The starting design is a nanobody, modelled with its CDR3 loop lying along a strand of a PepSY domain-containing protein from Nitrobacteraceae and against a neighbouring helix. Every structure and binding effect described here is computed, not measured.

Target sequence: MKSLLLFVALVFALPSWASADTPGKDWMTAQQVTEKLRSLGYTEVRELEADDGHWEADVVKDGRIFEVHVDPHSGALTKNEPKH

Starting nanobody: QVQLVESGGGVVQPGRSLRLSCAASGSIGRVIVVGWYRQAPGKQRELVASIDAADDKKNYADSVKGRFTISRDNSKNTMYLQMNSLKPEDTAVYYCYAFFLFINPAGREVYSGYWGQGTQVTVSS

Co-folded model of the target and the binder:
């Protein structure tokens, strides 16, 4: 594990941070998340990406834009807030 | 920016055919899935037909199997819905949909779905 250099000294820039932007093997796929959001009444799913250990997207419902975070294993919305 | 533009809708008598086209333009990404949806008055938008890009698997709603055929021409970034033996129950606004994968400047995978504006299909005697 050559990243060990990063380990200790970088308590600072941990490999786990780097992996937060990549979907895990066991995660719901982007397509599954999009279908879940559509089933909840969101008509558009924009800029869906893996970020900070979850799925994050801008979504539209009733003509309004929301920022959502989706738990990658359960599909639960852990954030659902209007955007300005 | 991706734009999807439908064409080919109209008013036809039962038993006739229509062919819908959907052209994608702009900075299109890697296709993940493309398809046609429809929405009749007072109903939810429903899947009509789709193509999974990974294996070219085609999926059809039971109500259109054997009558409708989805196809695509990758060289023109266009997909089609051939609608034969049209019935009054097929009356709806038809929307094309595409789900793309993009790689942003930071090298991250970003997915976005796009809808066309819709084209009206009316089957009436």
């Amino acid at each position: 594990m050559k990243s060990l250099l990063l380990f200790v000294a970088l308590v600072f820039a941990l490999p786990s941070w780097a992996s937060a932007d990549t979907p895990g093997k066991d995660w719901m796929t982007a397509q599954q998340v999009t279908e879940k959001l559509r089933s909840l009444g969101y008509t558009e799913v924009r800029e869906l990406e893996a970020d900070d250990g979850h799925w994050e997207a801008d979504v539209v419902k009733d003509g309004r834009i929301f920022e959502v975070h989706v738990d990658p294993h359960s599909g639960a919305l852990t954030k659902n807030e209007p955007k300005h | 920016q991706v734009q999807l533009v439908e064409s080919g809708g109209g008013v036809v008598q039962p038993g006739r055919s229509l062919r819908l086209s959907c052209a994608a333009s702009g900075s299109i990404g890697r296709v993940i899935v493309v398809g046609w949806y429809r929405q009749a008055p007072g109903k939810q938008r429903e899947l009509v037909a789709s193509i999974d890009a990974a294996d070219d698997k085609k999926n059809y709603a039971d109500s259109v199997k054997g009558r409708f055929t989805i196809s695509r021409d990758n060289s023109k970034n266009t997909m089609y819905l051939q609608m034969n033996s049209l019935k009054p129950e097929d009356t709806a606004v038809y929307y094309c949909y595409a789900f793309f994968l993009f790689i942003n400047p930071a090298g991250r995978e970003v997915y976005s779905g796009y809808w066309g504006q819709g084209t009206q299909v009316t089957v009436s005697s």

Residues are numbered sequentially along each chain, not by an antibody scheme. In CDR3, Y111 and G113 pair their backbones with the target strand, S112 hydrogen-bonds to it, V110 rests on it, and R108 reaches acidic residues nearby. The binder's V33, Y37, Y97, F99 and W115 face the helix. Each candidate is made from, and compared with, the best design so far, called the parent.

The first candidate carries F99W and Y111W. In the parent, F99 rests on target A30, Q31 and T34, and Y111 on target A30, L48 and W55. Is this variant predicted to hold onto the target as well as before? No, far less well. It has no reliable modelled pose. Tryptophan may be too bulky at one or both sites, but the two effects cannot be separated.

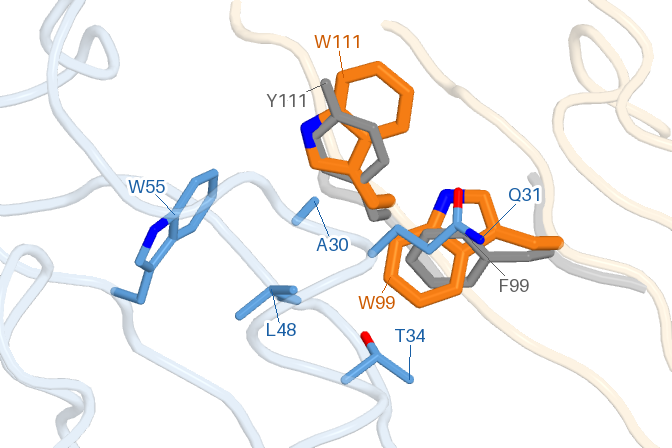
F99W and Y111W laid onto the parent's pose, with old side chains gray, new ones orange, and target A30, Q31, T34, L48 and W55 blue. Each close-up shows one of several predicted models, with close polar atoms joined by dashes; a bond that most other predictions lack is treated as absent in the text.

Binder Y97 hydrogen-bonds to target R38, and binder R108 forms salt bridges with target D21 and D51. Does combining Y97Q with R108H help or hurt? It hurts predicted binding badly, leaving the nanobody's placement uncertain. Glutamine has less reach than tyrosine, and histidine is shorter than arginine and mostly uncharged, so either could break a polar link.

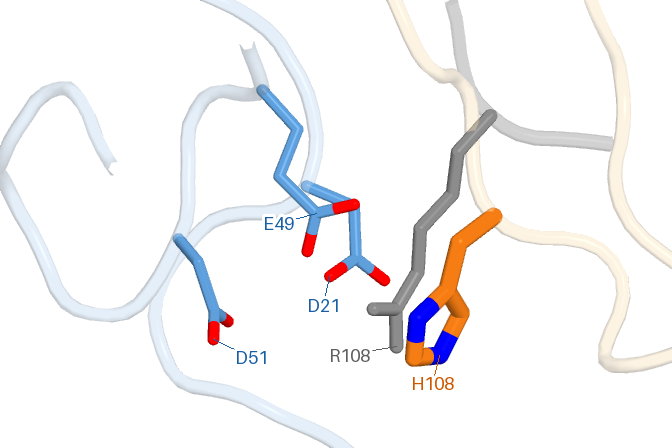
R108H beside target D21, E49 and D51.

F99A removes the ring that lies against target A30, Q31 and T34. Is it likely to strengthen binding? No, it is predicted to weaken it greatly. No dependable pose emerges, and a reasonable inference is that a methyl group is too small to cover this part of the helix.

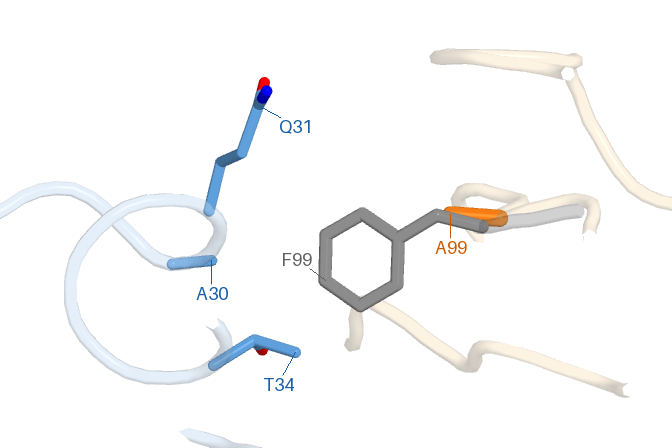
F99A laid onto the parent's pose, near target A30, Q31 and T34.

R108Y replaces the arginine that pairs with target D21 and D51. Does it tend to improve or spoil binding? In the prediction, it spoils it severely. The complex cannot be modelled with confidence. Tyrosine is large but neutral, which suggests that this acidic patch needs a positive charge on a flexible arm.

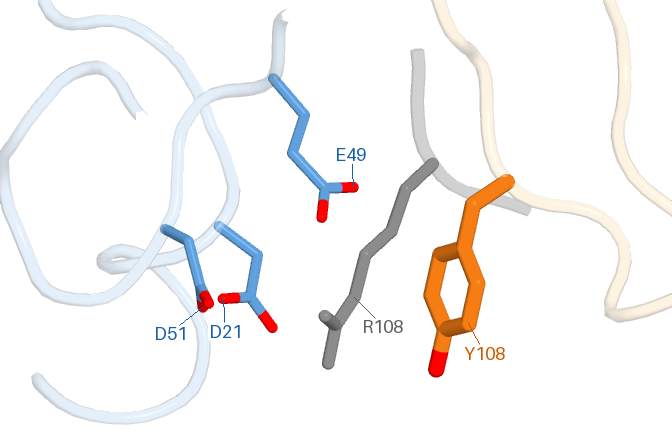
R108Y superimposed on the parent's pose, with target D21, E49 and D51.

Binder Y111 nestles against target A30, L48 and W55 while its backbone bonds to target E47 and L48. Does the Y111R variant keep the parent's grip? No, its computed hold is much weaker, with no convincing pose. Placing a charge where a ring met largely nonpolar side chains is probably costly.

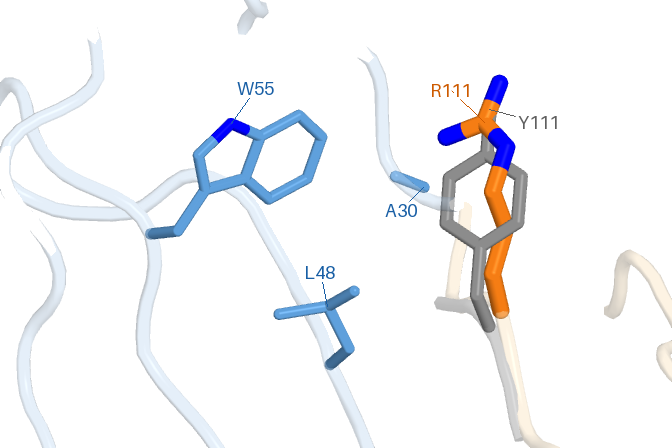
Y111R laid onto the parent's pose, among target A30, L48 and W55.

Y97S and Y111T shrink two tyrosines, one bonded to target R38 and the other seated on target A30, L48 and W55. Does the pair help or hurt? It is predicted to hurt a great deal, and no trustworthy arrangement results. Both new residues keep a hydroxyl but presumably lack the reach or surface of a ring. Neither can be blamed individually.

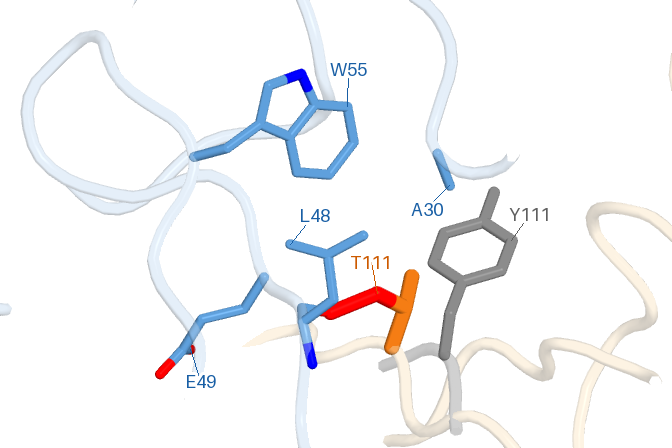
Y111T with target A30, L48, E49 and W55.

Y97F removes only the hydroxyl from the tyrosine that hydrogen-bonds to target R38. Is stronger binding likely? No, much weaker binding is expected. The nanobody no longer has a well-defined position on the target. So large an effect from so small a replacement suggests that this hydrogen bond is an anchor.

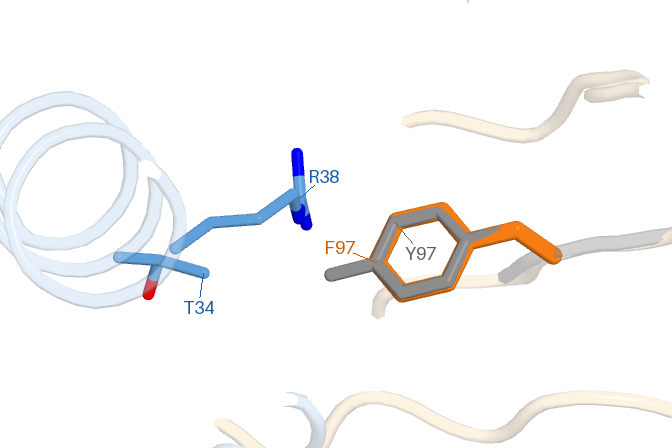
Y97F superimposed on the parent's pose, near target T34 and R38.

F99Y adds a hydroxyl to the ring on target A30, Q31 and T34, while G113L adds a side chain where the binder's backbone pairs with target V45. Do they tend to improve or spoil binding? They spoil predicted binding by a wide margin. Without a reliable pose, a poorly accommodated hydroxyl and crowding by leucine both remain possible causes.

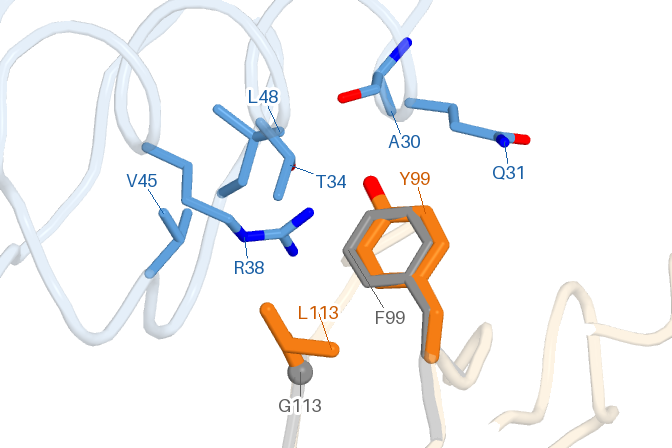
F99Y and G113L laid onto the parent's pose, with target A30, Q31, T34, R38, V45 and L48.

Binder A106 sits in CDR3 without any consistent target contact. Does the A106R variant hold on as well as before? Yes, and it is predicted to hold on better. The arginine finds no lasting partner either, so contacts do not explain the gain, though longer-range attraction to the target's acidic residues is conceivable. This candidate becomes the parent.

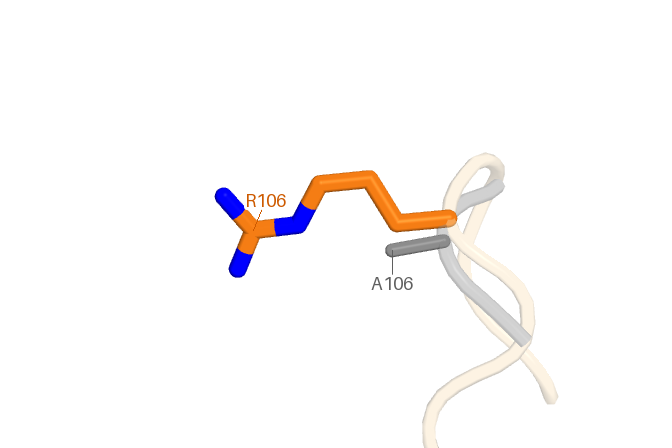
A106R, with no target residue close enough to be drawn.

Binder G113 meets the target only through a backbone hydrogen bond to V45. Does G113D help or hurt? It helps predicted binding greatly. The aspartate keeps that bond, forms a salt bridge with target R38, fits against target E44 and V45, and adds a hydrogen bond to the V45 backbone. Binder Y37 and Y97 now also press against R38, so the negative charge may both attract that arginine and hold it beside the tyrosines. G113D joins A106R in the parent.

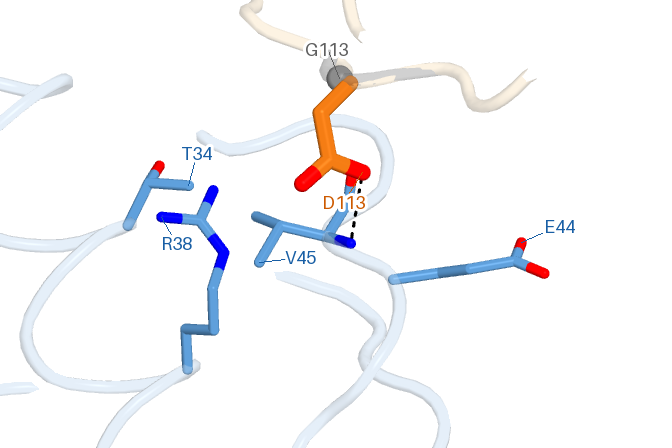
G113D with target T34, R38, E44 and V45.

S112R replaces a serine that hydrogen-bonds to the backbone of target E47. Is it likely to strengthen binding? No, the prediction is weaker binding. The new arginine lies against target R46, bringing like charges together. The serine's bond is gone, as is the backbone bond between binder Y111 and target E47. Repulsion and disturbed strand pairing are plausible causes.

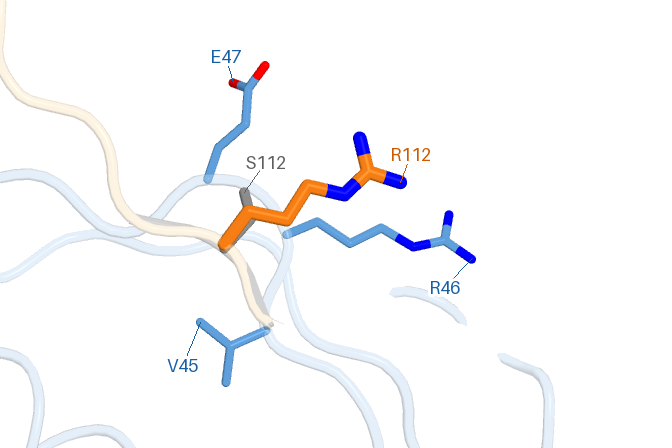
S112R beside target V45, R46 and E47.

Binder Y97 now both leans on target R38 and hydrogen-bonds to it. Would Y97W tend to improve or spoil binding? It is computed to spoil it. Tryptophan still lies against R38 but makes no hydrogen bond to it, and a larger ring apparently cannot make up the difference.

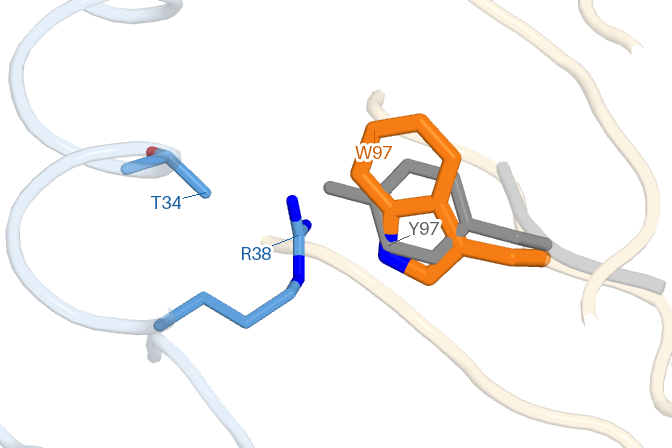
Y97W near target T34 and R38.

Y97F returns, this time in a parent where binder D113 shares target R38 with the tyrosine. Does this variant hold on as well as its parent? No, its predicted hold is far poorer. Phenylalanine only grazes R38, and binder Y37 loses both its hydrogen bond and its packing with that arginine. The Y97 hydroxyl seems to organize the cluster, even with aspartate present.

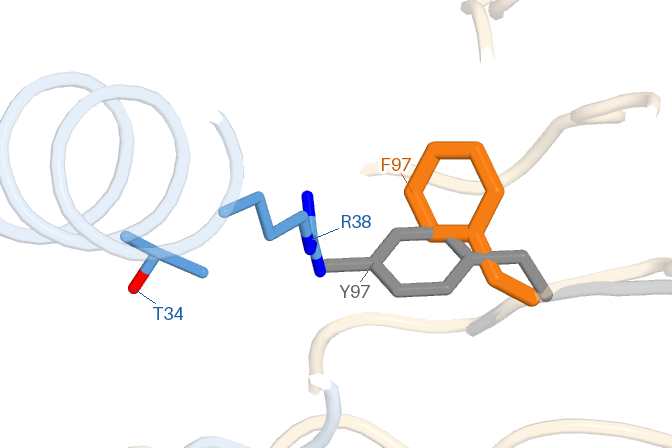
Y97F beside target T34 and R38.

R106V replaces an arginine that now just brushes target E49, and S112D replaces the serine bonded to the backbone of target E47. Does the combination help or hurt? It hurts modelled binding. Valine has no regular target contact, while aspartate preserves the bond to E47. Both replacements make the loop more negative near an acidic surface, which may explain the loss, but their shares are unknown.

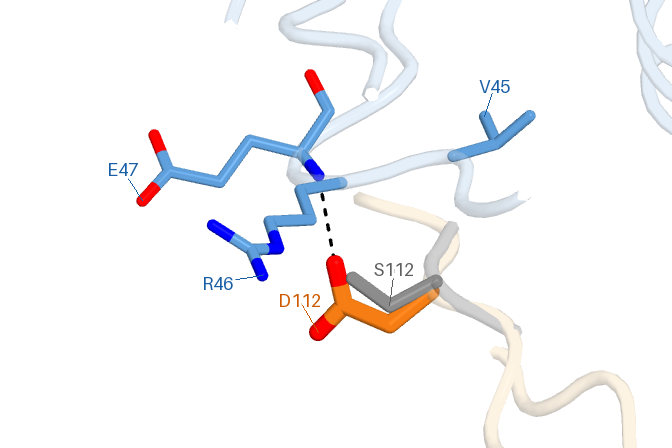
S112D with target V45, R46 and E47.

D113V replaces the aspartate that bridges to target R38 and sits against target E44 and V45. Is it likely to strengthen binding? No, it is expected to weaken it sharply. Valine keeps the backbone pairing and touches target T34 and V45, but the salt bridge and the extra hydrogen bond disappear, and binder F99 loses contact with T34. Aspartate's advantage therefore seems to come from its carboxylate more than from filling space.

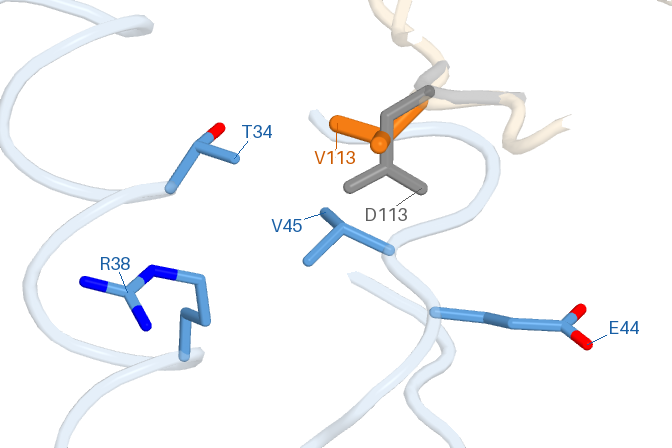
D113V among target T34, R38, E44 and V45.

F99L changes the residue lying on target A30, Q31 and T34, and L101A trims a CDR3 leucine with no persistent target contact. Do they tend to improve or spoil binding? Together they improve predicted binding, and both are kept. Binder L99 touches Q31 and T34 but no longer A30, while binder A101 still has no steady partner. Leucine appears large enough to cover the helix, but these contacts do not explain the gain, and neither replacement can take the credit alone.

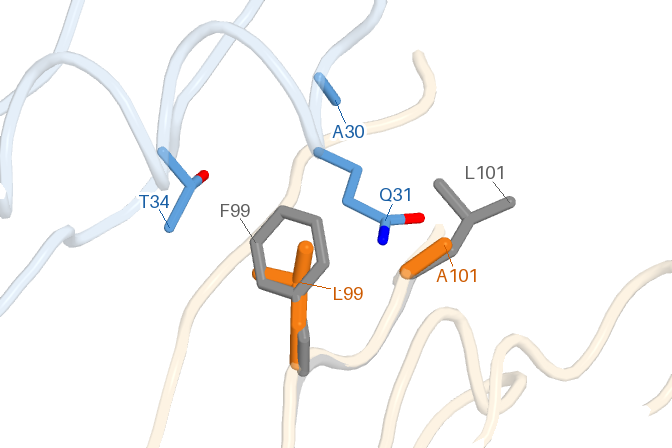
F99L and L101A, with target A30, Q31 and T34.

The best design overall carries F99L, L101A, A106R and G113D. It is predicted to bind far better than the starting nanobody, and its interface is modelled with confidence.

Final nanobody: QVQLVESGGGVVQPGRSLRLSCAASGSIGRVIVVGWYRQAPGKQRELVASIDAADDKKNYADSVKGRFTISRDNSKNTMYLQMNSLKPEDTAVYYCYALFAFINPRGREVYSDYWGQGTQVTVSS

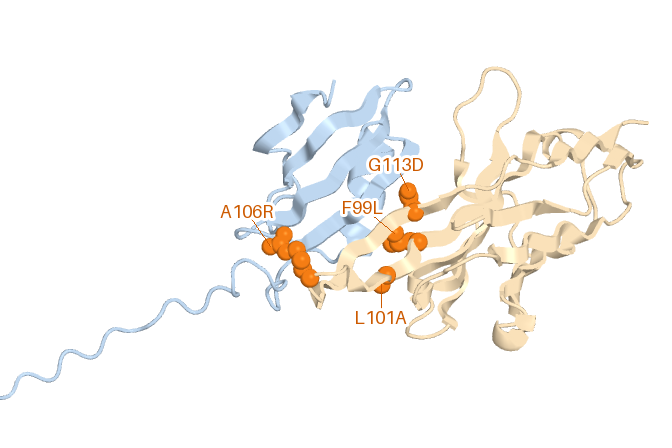
The whole final complex, with the target pale blue, the binder pale orange, and side chains that differ from the start as orange spheres.

Against this target, the predictions favor a binder that pairs its backbone with the strand from V45 to L48 and surrounds R38 on the helix. That takes an aspartate at binder position 113 and hydrogen-bonding tyrosines at 37 and 97. They also favor tyrosine at 111 against target A30, L48 and W55, a small polar serine at 112, and arginine at 108, which in the final design forms salt bridges with target D21, E49 and D51. Binder position 99 suits a sizeable nonpolar side chain, with leucine doing best when accompanied by alanine at 101. Arginine is preferred to alanine at 106 despite making little contact.

The predictions argue against losing the binder's hydroxyl at 97, shrinking 99 to alanine, or giving up the charges at 108 and 113. They also disfavor arginine at 111, on the nonpolar patch, and at 112, beside target R46.